The target is a thioesterase from a Bacteroidota bacterium, and the binder is a nanobody; each chain is numbered sequentially from its first residue.

Target sequence: MRDAKRTSETQGHAGSRKDGNRREHEKGDIIVKEMLEADAFSRWLGIQVKEIGKGAAKLSCVIRKEMTNGFDVVHGGVLFSLADSALAFAAASTGRKALTLESSISFLKPVYAGAKLTIVTESVREGKRVGHYLVRIFLQNGDLAALFKGSVLYTSEPVLPPS
Starting nanobody: QVQLQESGGGLVQAGGSLRLTCALSERISKDYTLGWFRQPPGKEREFVASLLLLADLTHYTDSVKGRFTISRDNAENTLYLQMNSLKTEDTAVYYCAARGRPGGSDPEEYDYWGQGTQVTVSS

Predicted complex (target, then binder):
Amino acid sequence: MRDAKRTSETQGHAGSRKDGNRREHEKGDIIVKEMLEADAFSRWLGIQVKEIGKGAAKLSCVIRKEMTNGFDVVHGGVLFSLADSALAFAAASTGRKALTLESSISFLKPVYAGAKLTIVTESVREGKRVGHYLVRIFLQNGDLAALFKGSVLYTSEPVLPPS
Amino acid sequence: QVQLQESGGGLVQAGGSLRLTCALSERISKDYTLGWFRQPPGKEREFVASLLLLADLTHYTDSVKGRFTISRDNAENTLYLQMNSLKTEDTAVYYCAARGRPGGSDPEEYDYWGQGTQVTVSS
């Protein structure tokens, strides 16, 4: 039961078959907008949402001086948090509530104050209960600054109430 | 191996526009970075613009920002450089380049290169 057929049986969302892909993208956008509005920490990070797709998120962020250590290099926790928010947004865009199960990050290049970052997710595997994602953080010049892998545990609850 | 071929160079008056085209011999994965470089007379090759496909992220050297646009046509497997408001200092041999991973502005990081096309901007 891992195919599109399941969307047609969901009464609350009905997965309205009309405009299927377009409606799924619009629901993802609504979900992430509401998550960001309720998430003061993500807003403090300065996250800008560039694109939301089903199981996918693309974000941007400008690193501020207050996010750096005494050597003007961003604290790794900031990069981890950006990737974690991207993971959460990508997972939620599938329509299901998800909790982070496990995450790890590799720091590949130093990032300094003023850096404009692009954060891109990729769904690697979507299971019934667990989703696996990669998150890449790019510098403005295209260099990969960080590589993050995370998994989420999906609950049985939808993010949006059944209609 | 991907092969690259530039076209669209030529002589143009200052203030004019020109569009360079780079044909790629095969489709490439989204992990690729595509770039434009140029070699002005008597100078070393320098970075102009890049496009990281995975992130749809463009980057430009400061001297061309707002005047040049890098873009791609997936269906035609073609990279473009639209050059507007051309200046005499834009005169150079222009090269397209590619690498199979995220890249930056360093030409030594690019694995595949075209033969170059001459752009001459007259006053």
């Amino acid at each position: 039961m891992r195919d599109a057929k399941r969307t047609s049986e969901t009464q609350g969302h009905a997965g309205s078959r009309k405009d299927g892909n377009r409606r799924e993208h619009e629901k993802g956008d609504i979900i992430v907008k509401e998550m960001l509005e309720a998430d003061a920490f993500s807003r403090w990070l300065g996250i800008q949402v560039k694109e939301i797709g089903k199981g996918a998120a693309k974000l941007s962020c400008v690193i501020r001086k207050e996010m750096t250590n005494g050597f003007d290099v961003v604290h790794g926790g900031v990069l981890f948090s950006l990737a974690d928010s991207a993971l959460a947004f990508a997972a939620a865009s599938t329509g299901r509530k998800a909790l982070t199960l496990e995450s790890s990050i590799s720091f590949l290049k130093p990032v300094y104050a003023g850096a404009k970052l692009t954060i891109v997710t990729e769904s690697v595997r979507e299971g019934k209960r667990v989703g696996h994602y990669l998150v890449r953080i790019f510098l403005q010049n295209g260099d990969l600054a960080a590589l993050f892998k995370g998994s989420v545990l999906y609950t049985s609850e939808p993010v949006l109430p059944p209609s | 191996q991907v092969q690259l071929q530039e076209s669209g160079g030529g002589l143009v008056q200052a203030g004019g526009s020109l569009r360079l085209t780079c044909a790629l011999s095969e489709r490439i994965s989204k992990d690729y970075t595509l770039g434009w470089f140029r070699q002005p007379p008597g100078k070393e090759r320098e970075f102009v613009a890049s496009l990281l496909l995975l992130a749809d992220l463009t980057h430009y050297t400061d001297s061309v920002k707002g005047r040049f646009t890098i873009s791609r046509d997936n269906a035609e497997n073609t990279l473009y450089l639209q050059m507007n408001s051309l200046k005499t200092e834009d005169t150079a041999v222009y090269y397209c380049a590619a690498r199979g991973r995220p890249g930056g502005s360093d030409p030594e990081e690019y694995d595949y290169w075209g033969q170059g096309t001459q752009v001459t901007v007259s006053s």

All structures and binding outcomes described here were estimated by computation, and none has been measured.

The first round tried Ser50 to Asp. Ser50 sits at the start of the binder's CDR2, where its small polar side chain made only slight contact with the target's Asn141. The Ser50 to Asp variant was set against the starting design, and its binding to the target was predicted to be far inferior. The model could not place the variant on the target with any confidence, so there were no new contacts to read. A likely reason is that the mutation put a negative charge beside Asn141, a neutral residue with no opposite charge to offset it. The starting design remained the best so far.

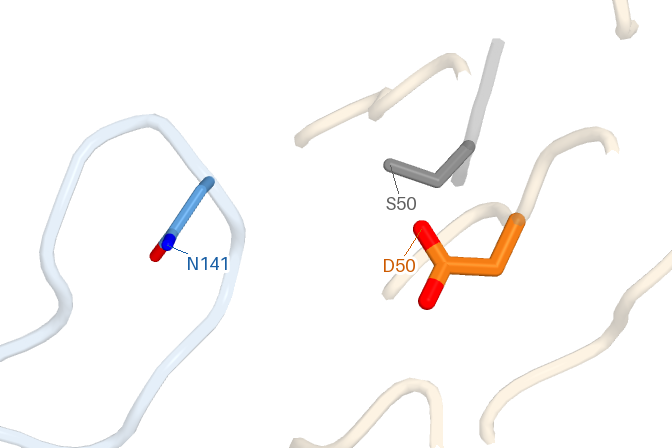
Close-up of the Ser50 to Asp mutation beside target Asn141, with the old side chain in gray, the new one in orange and the target in blue. Only one of the repeated predictions is pictured each time, with dashes for its possible hydrogen bonds; the discussion ignores those that don't recur across predictions.

The next mutation was Ala55 to Phe, again made in the starting design. Ala55 lies in the middle of CDR2. Its backbone hydrogen-bonded to the target's Lys58, and its small methyl side chain rested against Phe138. Taken alone, the Ala55 to Phe variant was predicted to bind the target much less tightly than the best design so far. Again no dependable placement emerged, so the fate of the Lys58 hydrogen bond is unknown. Size is the simplest suspect: Phe is far bulkier than Ala, and this spot may have had no room for it. The starting design was kept.

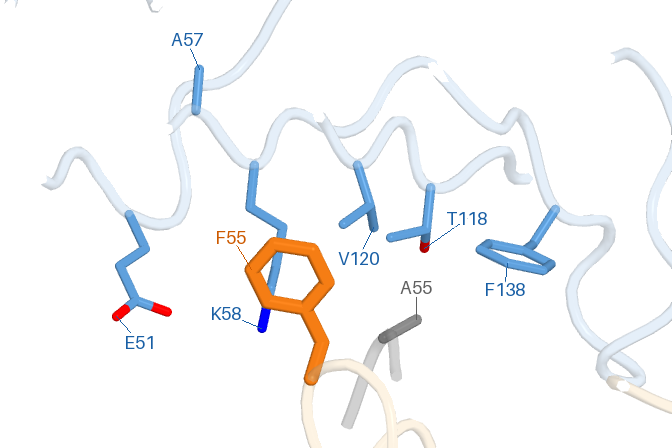
Close-up of Ala55 to Phe, with the variant laid onto the earlier design's pose, near target residues Lys58, Thr118, Val120 and Phe138.

His59 to Thr followed, towards the end of CDR2. His59 had lain against the target's Asn141, offering it a flat aromatic ring. The binder with His59 to Thr was a weaker predicted hit than the best design so far, by a plain margin. Thr59 still touched Asn141, and its side chain gained a hydrogen bond to the backbone of Gln140. That extra bond evidently did not make up the difference in the prediction, perhaps because Thr is smaller than His and has no ring to cover Asn141. The starting design still stood.

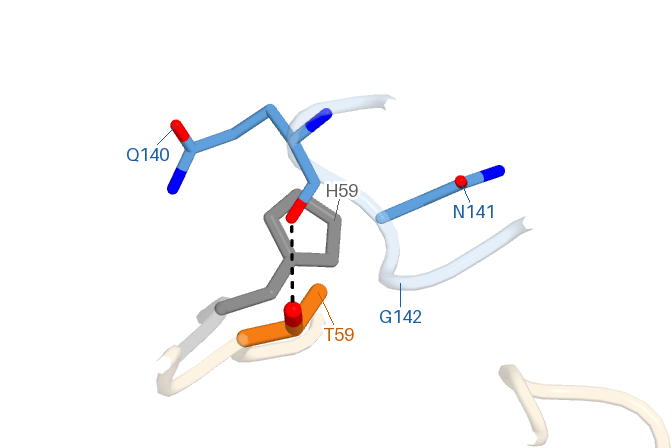
Close-up of His59 to Thr near target residues Gln140, Asn141 and Gly142.

Three mutations then came together: Leu54 to Val and Leu57 to Ile in CDR2, and Pro102 to Tyr in CDR3. In the starting design, Leu54 covered parts of the target's Arg136 and Phe138, Leu57 lay against Gln140, and Pro102 touched Phe138. The combined variant was set against the starting design, and its binding to the target was predicted to be superior. It became the best design so far. Val54 kept Phe138 but gave up Arg136. Ile57 reached Thr118, Phe138, Gln140 and Gly142. Tyr102 made contact with Arg136, Phe138 and Leu144 and also hydrogen-bonded to Arg136, while the neighbouring Gly103 formed a backbone-to-backbone hydrogen bond with Gly142. Tyr can offer both an aromatic ring and a hydroxyl, which Pro cannot, and that may have helped. Still, the round could not say which of the three mutations mattered.

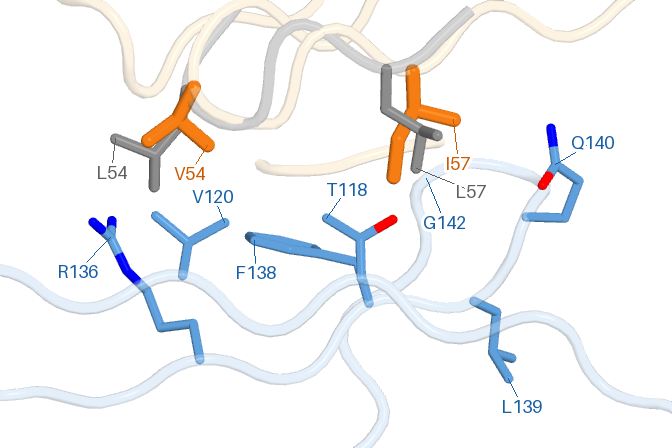
Close-up of Leu54 to Val and Leu57 to Ile near target residues Thr118, Arg136, Phe138, Gln140 and Gly142.

Ile57 to Leu came next, restoring the starting residue at that position while Val54 and Tyr102 stayed. Ile57 had the broad set of contacts just described, with Thr118, Phe138, Gln140 and Gly142. Taken alone, the Ile57 to Leu variant was predicted to bind the target more tightly than the best design so far, and it was carried forward. On the face of it the side chain did less, since Leu57 touched only Gln140. Elsewhere in CDR2, however, two backbone hydrogen bonds appeared, from Ala55 to Lys58 and from Thr58 to Gln140. The likely inference is that these bonds were worth more than the packing that Ile57 had provided.

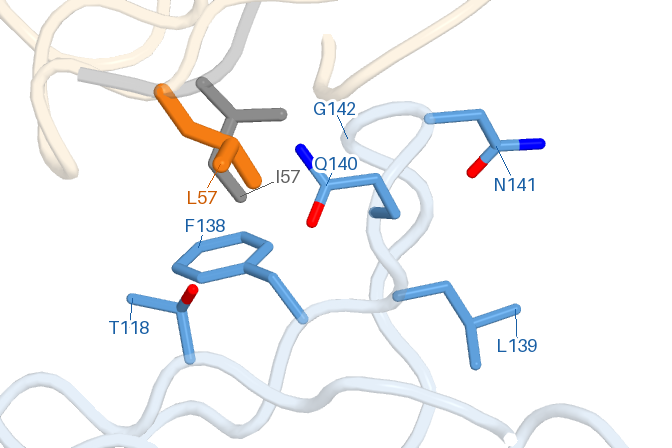
Close-up of Ile57 to Leu near target residues Thr118, Phe138, Gln140 and Gly142.

Attention then moved to CDR3, with Tyr102 to Phe, Gly103 to Asp and Gly104 to Pro made at once. Tyr102 had both its hydrogen bond to Arg136 and its contacts with Arg136, Phe138 and Leu144. Gly103 held the backbone bond to Gly142, and Gly104 lay just within reach of Asn141 and Asp143. The binder with these three mutations was a much weaker predicted hit than the best design so far, and it was dropped. The model gave no trustworthy arrangement for any of the three new residues. Together they removed a hydroxyl, added a negative charge and put rigid Pro in place of flexible Gly. Any of these could have done the harm, and the round did not separate them.

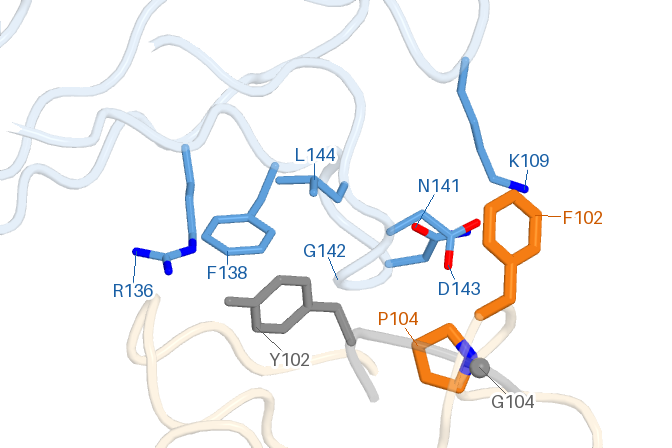
Close-up of Tyr102 to Phe and Gly104 to Pro, with the variant laid onto the earlier design's pose, near target residues Arg136, Phe138, Asn141, Asp143 and Leu144.

Arg101 to Tyr was tried next, one position before Tyr102 in CDR3. Arg101 had made no lasting contact with the target. The Arg101 to Tyr variant was set against the best design so far, and its binding to the target was predicted to be superior. It took over as the design to beat. The only new contact was a light one between Tyr101 and the target's Leu144, which is too little to explain the gain fully. An uncharged aromatic ring may simply suit the neighbourhood of greasy Leu144 better than a charged Arg does.

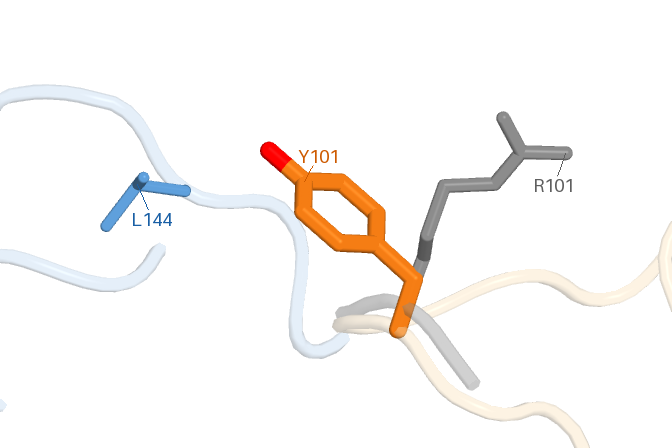
Close-up of Arg101 to Tyr near target Leu144.

Leu52 to Asn returned to CDR2. Leu52 had been pressed against the target's Phe138 and Gly142. Taken alone, the Leu52 to Asn variant was predicted to bind the target much less tightly than the best design so far, and it was not kept. Asn52 still touched both residues, and its side chain even hydrogen-bonded to the backbone of Gly142. Around it, though, the interface had changed. The backbone bonds from Thr58 to Gln140 and from Gly103 to Gly142 were gone, Gly104 had formed one to Asp143, and the binder's Glu109 sat close to Asp143, which carries the same charge. A polar side chain is probably a poor substitute for a greasy one against Phe138.

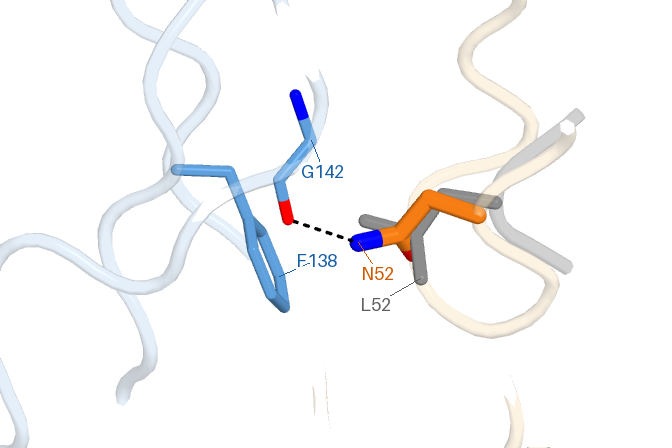
Close-up of Leu52 to Asn near target residues Phe138 and Gly142.

Tyr102 to Trp tested the CDR3 aromatic on its own. Tyr102 was still in contact with Arg136, Phe138 and Leu144 and hydrogen-bonded to Arg136. The binder with Tyr102 to Trp was a much weaker predicted hit than the best design so far, which stayed in place. Trp102 touched the same three target residues, but the hydrogen bond to Arg136 was missing. That loss is the clearest difference in the contacts and the likeliest reason, although Trp is also larger than Tyr.

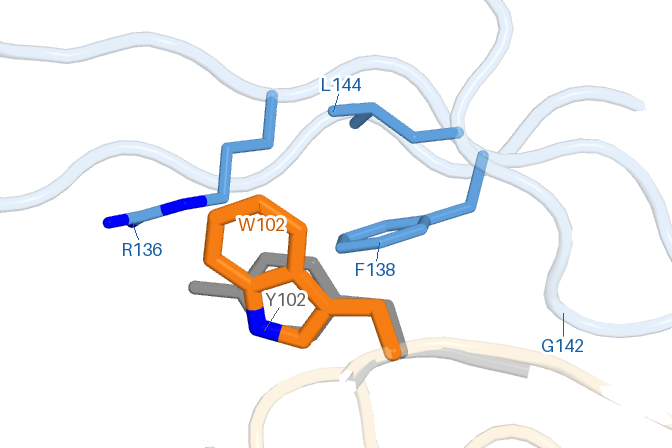
Close-up of Tyr102 to Trp, with the old binder laid onto the new pose, near target residues Arg136, Phe138, Gly142 and Leu144.

The same position was then changed from Tyr102 to Arg, putting the same ring and hydrogen bond at stake. The Tyr102 to Arg variant was set against the best design so far, and its binding to the target was predicted to be far inferior. It was set aside. Arg102 kept only Leu144, while the binder's Asp31 picked up a salt bridge with Arg136. The new salt bridge did not rescue the prediction. Arg102 has no aromatic ring, and its positive charge would be repelled by that of Arg136.

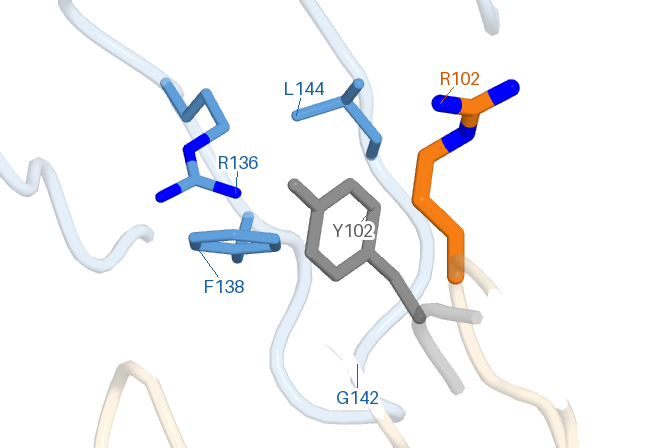
Close-up of Tyr102 to Arg near target residues Arg136, Phe138, Gly142 and Leu144.

Ala55 to Val was a gentler enlargement of the CDR2 position where Phe had been tried. Ala55 still had its backbone bond to Lys58 and its contact with Phe138. Taken alone, the Ala55 to Val variant was predicted to bind the target much less tightly than the best design so far, which was retained. Yet Val55 kept the bond to Lys58 and touched Thr118 and Val120 as well as Phe138. The contacts therefore do not explain the drop. As with Phe, the extra bulk may have been accommodated only at some cost that a list of contacts does not show.

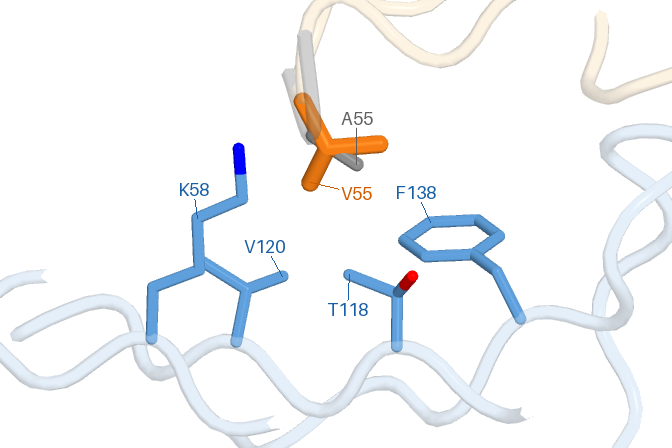
Close-up of Ala55 to Val near target residues Lys58, Thr118, Val120 and Phe138.

Gly104 to Asn followed in CDR3, where Gly104 made only faint contact with Asn141 and Asp143. The binder with Gly104 to Asn was a weaker predicted hit than the best design so far, plainly but not drastically, and it was not adopted. Asn104 made the same faint contacts, so these offer no explanation. Gly allows a loop more freedom than any residue with a side chain, and losing that freedom is a possible cause.

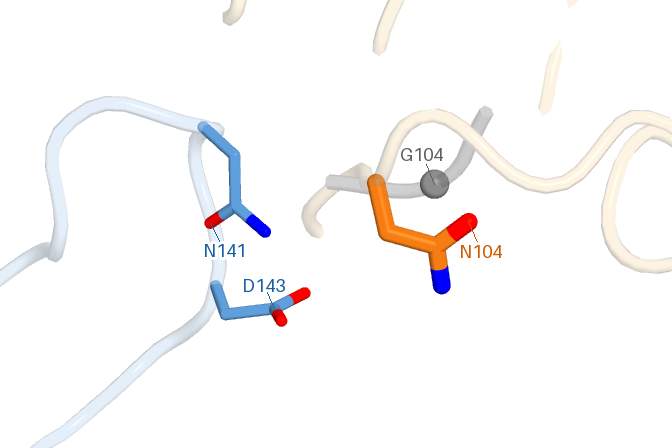
Close-up of Gly104 to Asn near target residues Asn141 and Asp143.

Another triple change combined Val54 to Leu, Ala55 to Leu and Tyr102 to Pro. The first and last restored starting residues. Val54 had rested on Phe138, Ala55 had its Lys58 bond and Phe138 contact, and Tyr102 had its ring and hydrogen bond at Arg136. The triple variant was set against the best design so far, and its binding to the target was predicted to be far inferior. It went no further, and the model gave no reliable placement. Losing the Tyr ring and hydroxyl is one plausible cause and added bulk at position 55 another, but the round cannot divide the blame.

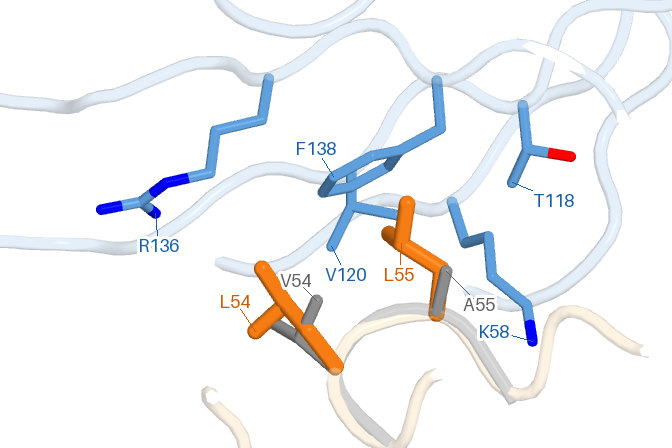
Close-up of Val54 to Leu and Ala55 to Leu, with the variant laid onto the earlier design's pose, near target residues Lys58, Thr118, Val120, Arg136 and Phe138.

Leu52 to Phe kept position 52 greasy but made it larger and aromatic. Leu52 was still in contact with Phe138 and Gly142. Taken alone, the Leu52 to Phe variant was predicted to bind the target much less tightly than the best design so far, which was left unchanged. No credible placement was found. Since Phe is also greasy, its greater size is the more likely problem.

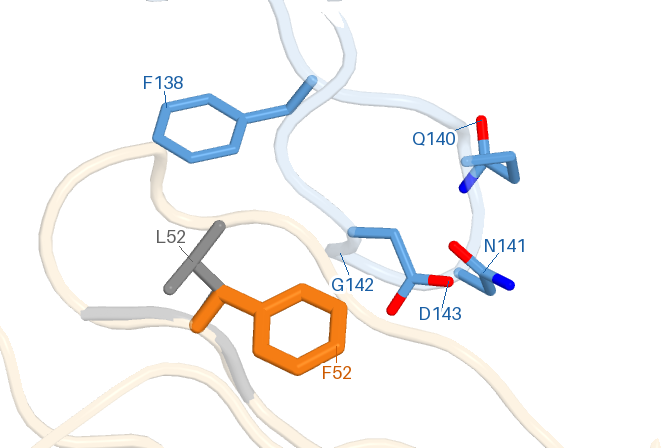
Close-up of Leu52 to Phe, with the variant laid onto the earlier design's pose, near target residues Phe138, Asn141, Gly142 and Asp143.

Tyr101 to Val removed the ring that had replaced Arg101, and with it the light touch on Leu144. The binder with Tyr101 to Val was a much weaker predicted hit than the best design so far, and it was rejected. Val101 had no lasting contact with the target. So faint a lost contact hardly accounts for so large a drop, but the result suggests that being uncharged is not enough here and that the aromatic ring matters.

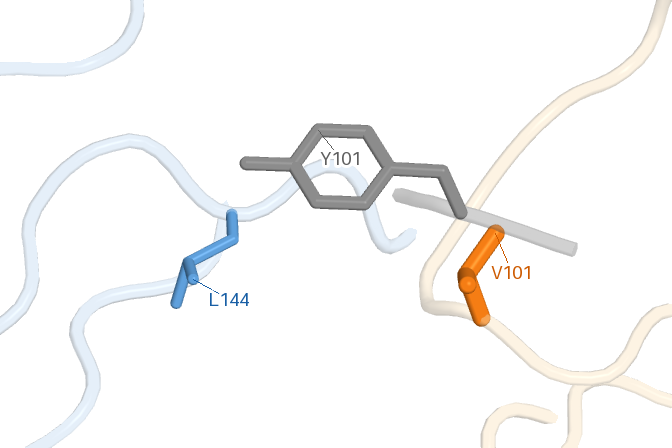
Close-up of Tyr101 to Val near target Leu144.

The best design overall was therefore the one that entered with Arg101 to Tyr. It differs from the starting nanobody by Leu54 to Val, Arg101 to Tyr and Pro102 to Tyr, and it was predicted to bind far better, with a confidently modelled interface.

Final nanobody: QVQLQESGGGLVQAGGSLRLTCALSERISKDYTLGWFRQPPGKEREFVASLLLVADLTHYTDSVKGRFTISRDNAENTLYLQMNSLKTEDTAVYYCAARGYYGGSDPEEYDYWGQGTQVTVSS

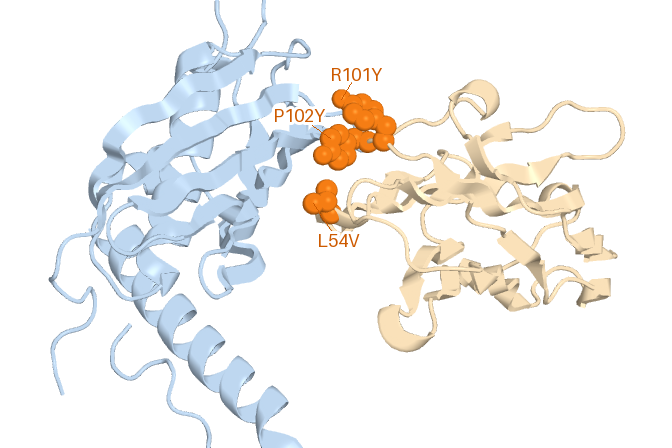
The whole final complex, with the target in pale blue, the binder in pale orange, and the side chains that differ from the start (Val54, Tyr101 and Tyr102) as orange spheres.

Taken together, the predictions favor a binder that lays a compact, greasy CDR2 over the target's Phe138 and Gly142 and sets a Tyr from CDR3 against Arg136, Phe138 and Leu144. Position 52 calls for Leu, as polar Asn and larger Phe both fared much worse. Position 55 should stay as small as Ala, whose backbone also bonds to Lys58. Leu is preferred to Ile at 57, seemingly for the backbone bonds that accompany it, and His to Thr at 59, beside Asn141. Val at 54 is only provisionally favored, because it was never tested apart from other mutations. At 102, Tyr contributes both a ring and a hydrogen bond to Arg136; Trp and Arg each failed alone, while Phe and Pro failed only in company. Tyr is also favored at 101, over both Arg and Val, though its contacts do not fully show why. Gly is the safer choice at 104, and probably at 103, where the only alternative was tried alongside others. What to avoid is a negative charge at position 50, extra bulk at 52 or 55, and a positive charge facing Arg136.